Interface swaps in a nanobody designed against ENPP4

The target was human ENPP4 (UniProt Q9Y6X5): LPPKLLLVSFDGFRADYLKNYEFPHLQNFIKEGVLVEHVKNVFITKTFPNHYSIVTGLYEESHGIVANSMYDAVTKKHFSDSNDKDPFWWNEAVPIWVTNQLQENRSSAAAMWPGTDVPIHDTISSYFMNYNSSVSFEERLNNITMWLNNSNPPVTFATLYWEEPDASGHKYGPEDKENMSRVLKKIDDLIGDLVQRLKMLGLWENLNVIITSDHGMTQCSQDRLINLDSCIDHSYYTLIDLSPVAAILPKINRTEVYNKLKNCSPHMNVYLKEDIPNRFYYQHNDRIQPIILVADEGWTIVLNESSQKLGDHGYDNSLPSMHPFLAAHGPAFHKGYKHSTINIVDIYPMMCHILGLKPHPNNGTFGHTKCLLVDQWCI

The starting nanobody, numbered sequentially rather than by an antibody scheme, was: EVQLVESGGGVVQPGRSLRLSCAASGFTFSRYAMHWVRQAPGKGLEWIGNIYHSGSTYYNPSLKSLVTISRDDSTNTLYLQMNSLRAEDTAIYYCARDYWGEARYSFFDYWGKGTLVTVSS

The two are predicted to dock like this:
């Protein structure tokens, strides 16, 4: 039988939720599979960039989805959650579902993963759902399992995306134990439903399943605001993205805008594009604006207003609060193995290996994940 | 205080046109992308389209030929022009202010109270 892989993301699932809350179903999944306790994601630690990094193995500067909000000054095109369908934005890389779809007699399926309802390099998965946040997890799961079980040519790679705990993390903050416990229990129940559904359909023994996330979440506060309007007149720049990484397109001399911003707050770093730290791998793309502002963890950049969010992400990717986890189960994976850390870009070459696909050039290191796999010598 | 107030709704015959307005106050309107959203009786929210600070507009593909969104930054007003109206366009129409940097948690941080459009003979 051809190898099959289901990649599942629960948005905003911070790695240390696993040790701070009860997950009987996820713990059973891990017990019979593998766990990576921390996944070091890419900067900026936002949803669209990190989901695309998982499936391309590339840093954001290389795959071109550099933020959730982008502007291209040459074409005058805008990118946002409500306007994410133009292939222009996605075509700087080849995601794994495209490579899989084009190889031999295989097909790909997708339930809501960012970018999967866009034709990329004129290719879209044979089976997909247009994004709609109102569609229940059960319906997404039913579609994915139907396609995995009943398609010709067979679906060998499938993705499944769910918006929680990210949405609740923004609303309540990760320190709200009562609300986050309730939310995370619901997510564990969904994982239990996933596993039970796969068992009942006869898929469980021969399907590789990865459960992961794009980023974590940190606590915000009305005591930790950076009022951008107190530092600079809004007429001097166009604001492309706000918090916690603001993207600034100067309307006047760039050096003048930089000088007005550089001492705005001790809790914010101001970078000219060429001065962005090399460790971020966040410089070499025209979609990255000439000036970025990077707030310290838990600080919120605002426009002379209070903030409505109690939790946020997007901060420095060295912060443990920004890191998700990865768990996996299936014939390709060891049972009961725990690994401390990988880079999020390492997931792509591992998935290509499992599926027998030739990876495109990427930033991942197969060696970082080979200890998870039964067909590899770890030492 | 951020306020958005829609106007221009009412009863209109099929095949006619209607222009809705959204008056904005309490913030620097010209900095924000603005959206129109509608809700037909018994249905969920349906995104109509938006307009960025640049004047660039994007539309729901199913509505693209029927609607035009514009803005007047000097009067802090957002407009929705609707043409060739049909009974299925009966809905409450809302304007909403965009929130930067959010994905898959589509949260417009401020909404108007809506204006009812009824398309009937």
């Amino acid at each position: 039988l051809p190898p099959k892989l289901l990649l599942v993301s629960f948005d905003g699932f911070r790695a240390d939720y696993l040790k701070n809350y009860e997950f009987p179903h996820l713990q059973n999944f891990i017990k019979e599979g593998v766990l990576v306790e921390h996944v070091k994601n890419v900067f900026i630690t936002k949803t669209f960039p990190n989901h695309y990094s998982i499936v391309t193995g590339l840093y954001e500067e290389s795959h071109g989805i550099v933020a959730n909000s982008m502007y291209d000054a040459v074409t005058k095109k805008h990118f946002s959650d409500s306007n994410d369908k133009d292939p222009f934005w996605w075509n700087e890389a080849v995601p794994i579902w495209v490579t899989n779809q084009l190889q031999e007699n295989r097909s790909s399926a997708a339930a809501m993963w960012p970018g999967t309802d866009v034709p990329i390099h004129d290719t879209i998965s044979s089976y997909f759902m247009n994004y709609n946040s109102s569609v229940s997890f059960e319906e997404r799961l039913n579609n994915i399992t139907m396609w995995l079980n009943n398609s010709n040519p067979p679906v060998t790679f499938a993705t499944l995306y769910w918006e929680e705990p990210d949405a609740s993390g923004h609303k309540y903050g990760p320190e709200d134990k009562e609300n986050m416990s309730r939310v995370l229990k619901k997510i564990d129940d969904l994982i239990g439903d996933l596993v039970q559904r796969l068992k009942m359909l006869g898929l469980w023994e021969n399907l590789n399943v990865i459960i992961t996330s794009d980023h974590g979440m940190t606590q915000c506060s009305q005591d930790r605001l950076i009022n951008l309007d107190s530092c600079i007149d809004h007429s001097y720049y166009t604001l492309i993205d706000l918090s916690p990484v603001a993207a600034i397109l100067p309307k006047i001399n760039r050096t003048e805008v930089y000088n007005k911003l550089k001492n705005c707050s001790p809790h914010m770093n101001v970078y000219l594009k060429e001065d962005i730290p090399n460790r971020f791998y966040y410089q070499h793309n025209d979609r990255i604006q000439p000036i970025i502002l990077v707030a310290d963890e838990g600080w919120t950049i605002v426009l002379n207003e209070s903030s409505q969010k109690l939790g946020d992400h997007g901060y420095d990717n060295s912060l443990p609060s920004m890191h998700p986890f990865l768990a996996a189960h299936g014939p390709a994976f060891h049972k009961g193995y725990k690994h401390s850390t990988i880079n999020i870009v390492d997931i792509y070459p591992m998935m290509c290996h499992i599926l027998g696909l030739k990876p495109h050039p990427n930033n991942g290191t197969f060696g970082h994940t080979k200890c998870l796999l039964v067909d590899q010598w770890c030492i | 205080e951020v306020q958005l107030v829609e106007s221009g709704g009412g009863v209109v015959q099929p095949g006619r046109s209607l222009r809705l307005s959204c008056a904005a106050s309490g913030f620097t309107f010209s900095r924000y992308a603005m959206h129109w959203v509608r809700q037909a009786p018994g249905k969920g929210l349906e995104w109509i389209g938006n307009i960025y600070h640049s004047g660039s507009t994007y539309y729901n593909p199913s509505l693209k030929s029927l609607v035009t969104i514009s803005r007047d930054d000097s009067t802090n007003t957002l407009y929705l022009q609707m043409n060739s109206l049909r009974a299925e366009d009966t809905a409450i129409y809302y304007c909403a202010r965009d929130y930067w940097g959010e994905a898959r948690y589509s949260f417009f941080d401020y909404w108007g109270k809506g204006t009812l459009v009824t398309v009937s003979s």

All structures and binding effects described here were computed, and none was measured at the bench.

The A33D/Y105T mutant, set against the starting design, was a weaker predicted binder. In CDR3, Y105 had rested on the target's helical residues A167 and H170. The smaller threonine kept A167 and hydrogen-bonded to target D166, but no longer reached H170. Binder position 33, in CDR1, made no stable contact before or after, so the cost could not be assigned to either swap. The start remained the working design.

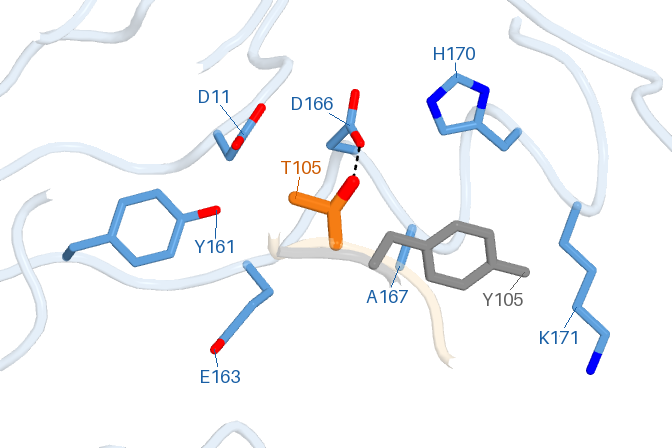
Y105T near target D166, A167 and H170, with the old side chain gray, the new one orange and target residues blue. In every panel, a dashed line is a polar contact in that particular model; the text goes by what most predictions agree on, which may be fewer bonds.

With R97K/Y105T, the nanobody was predicted to bind more loosely. R97 in CDR3 had formed a salt bridge with target E305. Lysine kept the charge but lost the bridge, perhaps because of its shorter reach, and T105 only grazed target D81 and S133. The pair was dropped.

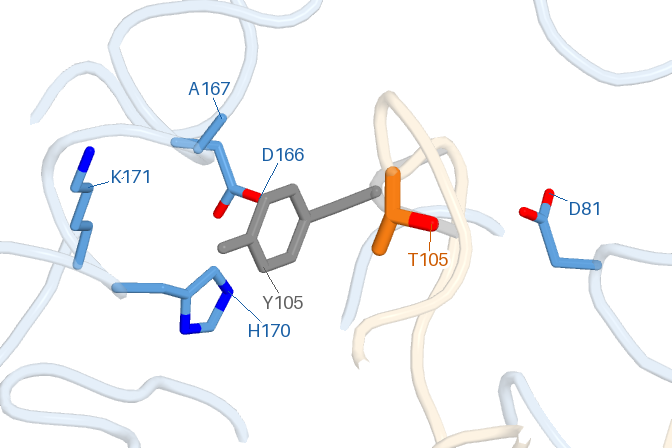
Y105T with target D81, D166, A167 and H170.

N50Y/Y105T was a loss for modelled binding and was not kept. In CDR2, N50 had only brushed target S82, whereas tyrosine lay against it and hydrogen-bonded to target S80. However, binder Y52 lost its own bond to S80, and binder H53 and S54 let go of target H78. The larger ring may have won its contacts at its neighbours' expense. T105 made little contact.

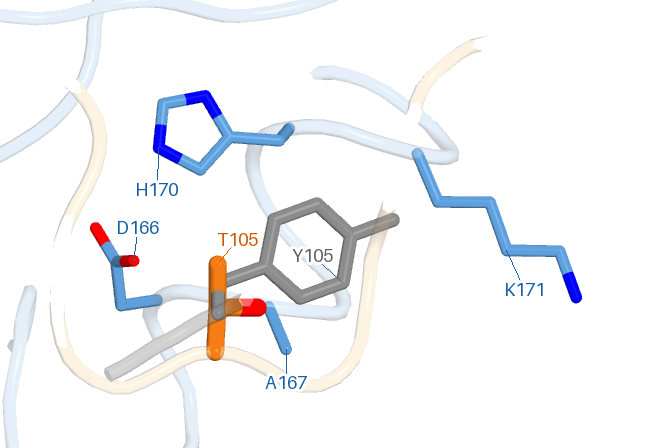
Y105T beside target D166, A167, H170 and K171.

A33S/Y105T was built from the same working design and was the weaker binder in the prediction. Serine at binder position 33 found no lasting partner, and T105 only skimmed target D166 and H170. Lost tyrosine packing may have contributed, though an effect of position 33 within the nanobody was also possible. The mutant was set aside.

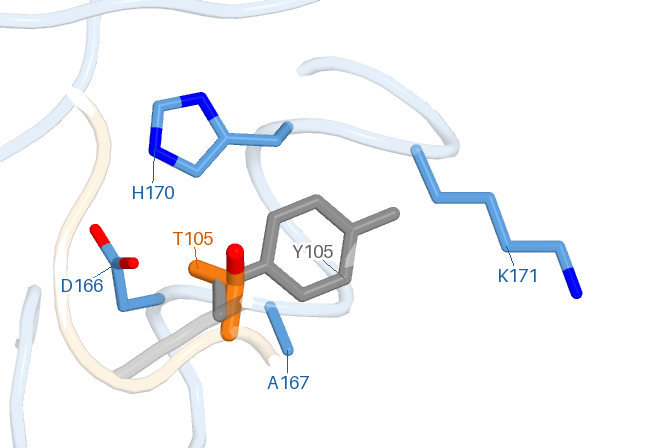
Y105T and the target stretch from D166 to K171.

Under Y105T/S106A, the computed interaction was slightly disfavoured. T105 held on to target A167 but not H170, and binder position 106 had no steady contact as serine or alanine. Elsewhere in CDR3, W100 lost its packing against target D241. The working design stayed as it was.

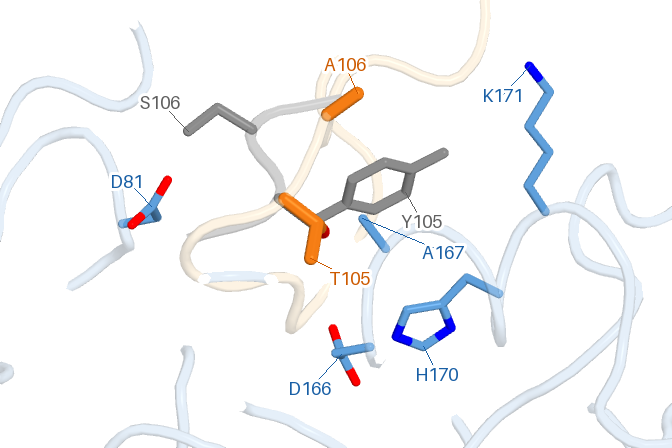
Y105T/S106A with target D81, A167 and H170.

The H53S/Y105T mutant, set against the working design, was a slightly stronger predicted binder, and both swaps were carried forward. The contacts did not explain this: serine in CDR2 gave up the histidine's packing against target H78, and T105 again touched only target A167. Because Y105T had also been in every weaker mutant so far, the outcome seemed to depend on its partner swap.

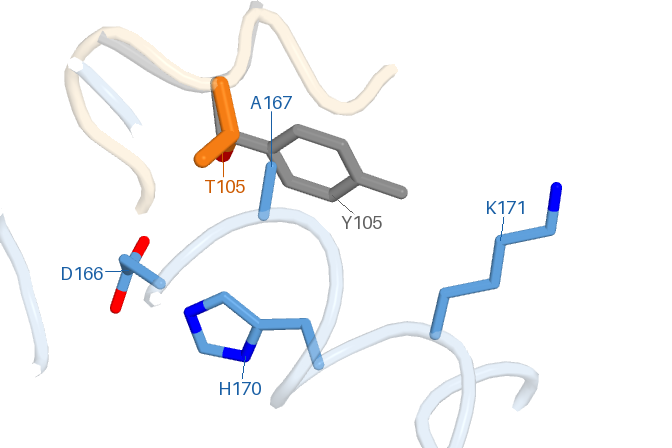
Y105T alongside target A167, H170 and their neighbours.

With S30D/S53H/S54T/G55D/D98H, the nanobody was predicted to bind more tightly, and this became the working design. In CDR1, D30 gained a hydrogen bond to target H234, while nearby T28 engaged target D229 and H234. In CDR2, the restored H53 bonded to the backbone of target L239, and T54 kept the hydrogen bond to target H78 while adding packing against H78 and Y71. Binder D55 had no stable partner, and H98 in CDR3 lightly touched target S80 and S82. The broader CDR1 and CDR2 contact plausibly helped, but no single swap could be credited.

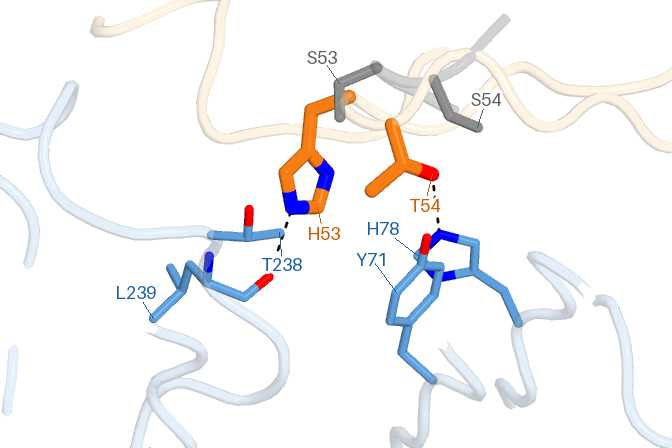
S54T and S53H with target Y71, H78, T238 and L239.

D30S/H53P amounted to a loss for predicted binding and was discarded. The swaps removed the hydrogen bonds to target H234 and to the target backbone at L239. Proline cannot donate a hydrogen bond and restricts the backbone, so it may also have strained CDR2.

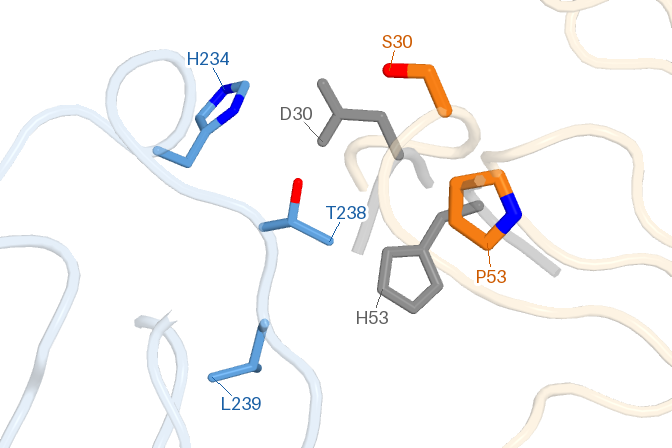
H53P and D30S with target H234, T238 and L239.

T28D/D30S, built from the working design, was modelled as the slightly weaker binder and was not retained. Both new CDR1 side chains only grazed target H234, and the hydrogen bond from binder T28 to target D229 disappeared. An aspartate was probably a poor substitute for a hydroxyl facing an acidic residue.

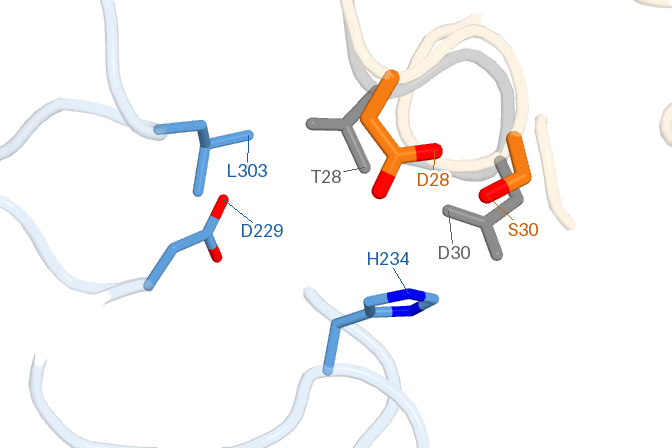
T28D/D30S near target D229, H234 and L303.

Under W100M/E102Y, the predicted interaction was essentially unaffected. In CDR3, methionine covered target L239, D241 and L242 as tryptophan had, missing only I240. Binder E102 had formed a salt bridge with target K46 but also sat near the like charges of target D166 and D312. Tyrosine gave up both the attraction and the repulsion, and lay against target H170, K309 and D312. These changes may have cancelled out, and neither swap was adopted.

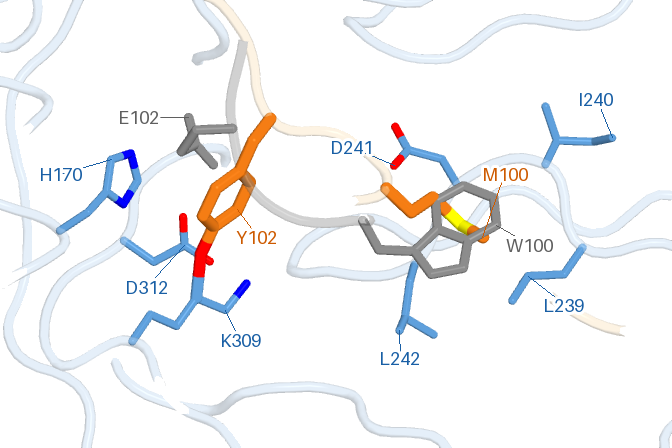
E102Y and W100M among target H170, L239, D241, L242, K309 and D312.

The T54D/Y99V mutant was predicted to be equivalent to the working design, which stayed in place. D54 preserved the hydrogen bond and packing with target H78, though it lost target Y71. Y99 in CDR3 had made only glancing contact with target K309, so valine probably had little to forfeit.

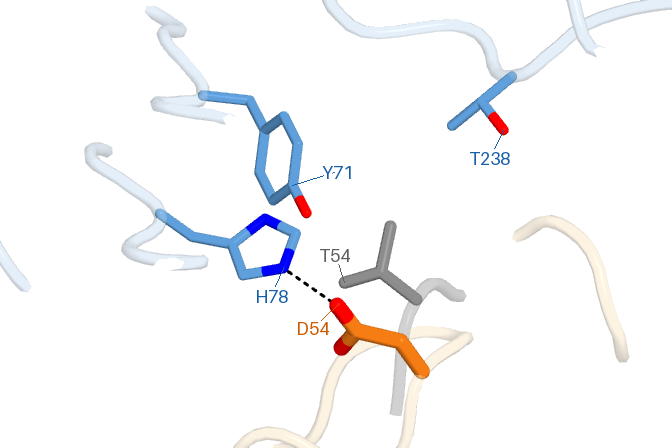
T54D with target Y71, H78 and T238.

With T54D/H98Q/F107H, the nanobody was expected to bind slightly more tightly, and all three swaps entered the working design. In CDR3, F107 had leaned on target D81 and S82. Histidine still lay against D81 and added hydrogen bonds to the side chain and backbone of S82, suggesting that a polar ring suited this polar loop. Binder D54 kept the bond to target H78, and Q98 just reached target S80. The gain, which no mutant traced to one swap, came even though binder T28 and D30 lost their contacts.

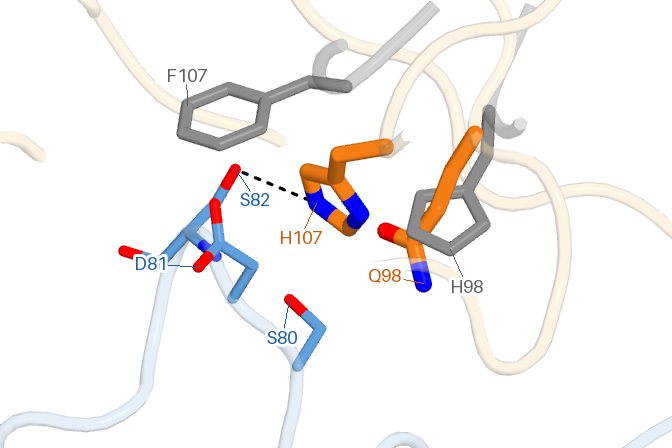
F107H and H98Q beside target S80, D81 and S82.

Y52H/D54H/G101L was a large loss for computed binding and was rejected. The backbone of G101 in CDR3 had hydrogen-bonded to target K46, N68 and D241. Leucine kept only the N68 bond and pressed against target D241, L242 and S243, so its bulk may have displaced the loop. In CDR2, Y52 had engaged target H78, S80 and N83, and histidine replaced all of this with a bond to target S82. H54 still bonded to target H78, leaving binder positions 52 and 101 as the likelier causes.

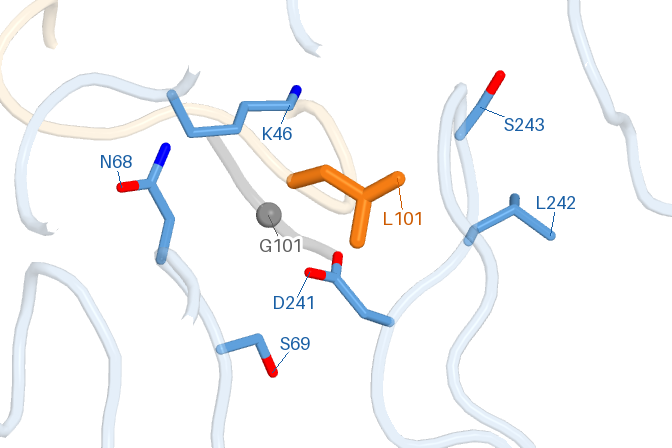
G101L among target K46, N68, D241, L242 and S243.

D30S/S56E/Y99I was built from the working design and was predicted to be neither stronger nor weaker, so it was not taken forward. Binder D30 by now had no stable contact to lose. E56 in CDR2 settled against target H78, which serine had only brushed, while I99 lost the tyrosine's packing against target K309. The exchange may have been roughly even.

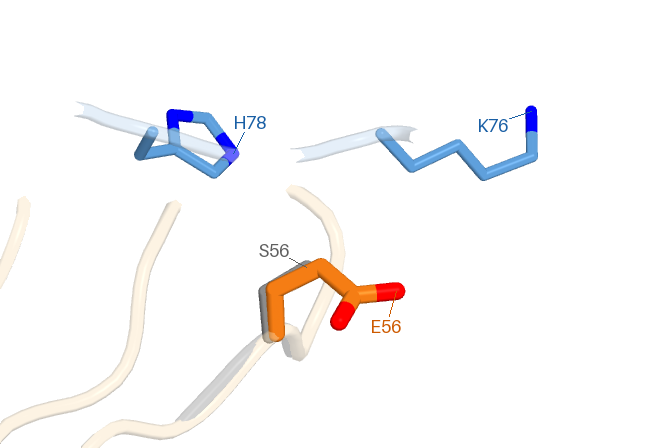
S56E with target K76 and H78.

Under E102Y/A103R/R104W, all in CDR3, the modelled interaction was disfavoured. R104 had lain against target F48, Y131 and Y161 and formed a salt bridge with target D81. Tryptophan spread over more of the target but lost F48 and the bridge, while binder R103 paired with D81 instead. Y102 gave up salt bridges to target K46 and K309, and binder R97 lost its bridge to target E305. E102Y had earlier been part of a neutral mutant, which hinted that added bulk at 103 and 104 was the problem. None of these swaps was kept.

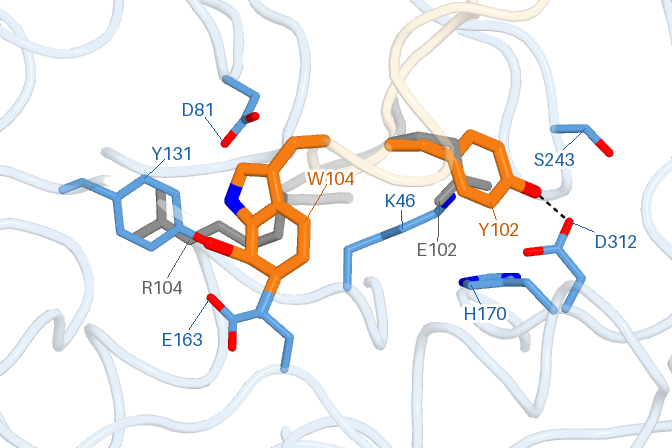
R104W and E102Y with target K46, D81, Y131, E163, H170 and D312.

The best design overall was the one produced by T54D/H98Q/F107H. It differed from the start by S30D/S54D/G55D/D98Q/Y105T/F107H and was predicted to bind far better, with a confidently modelled interface.

Its sequence was: EVQLVESGGGVVQPGRSLRLSCAASGFTFDRYAMHWVRQAPGKGLEWIGNIYHDDSTYYNPSLKSLVTISRDDSTNTLYLQMNSLRAEDTAIYYCARQYWGEARTSHFDYWGKGTLVTVSS

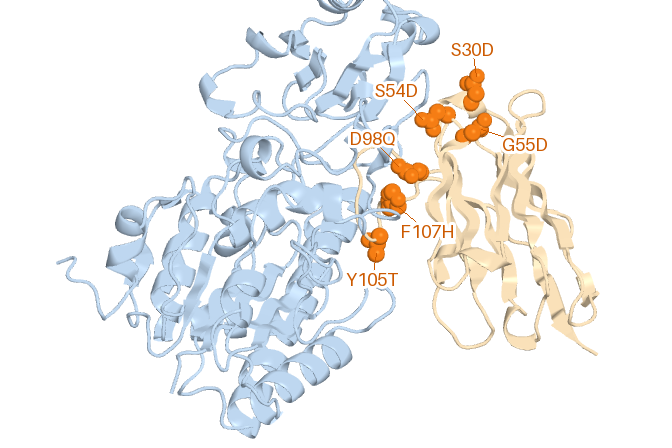
The final complex, with the target pale blue, the binder pale orange and side chains that differ from the start as orange spheres.

Overall, the predictions favoured keeping the centre of the binder's CDR3: a large hydrophobic residue at 100 against target L239 and L242, glycine at 101 for backbone hydrogen bonds, a small residue at 103 against target T47 and F48, and arginine at 104 between target D81 and the nearby aromatic rings. Around it, the favoured designs retained binder Y52 and Y58 along target H78 to N83, with binder R31 and R97 facing target D229 and E305. Predicted gains came with a hydrogen-bonding residue at binder 54 for target H78 and a polar ring at binder 107 for target S82, while binder positions 56, 99 and 102 appeared more tolerant.

The predictions argued against extra bulk at binder positions 50, 101, 103 and 104, proline at 53, an acid at 28, and replacing Y52 or R97. Each of these preferences was inferred from swaps made in combination. New contacts often failed to improve predicted binding when established hydrogen bonds and salt bridges were lost alongside them.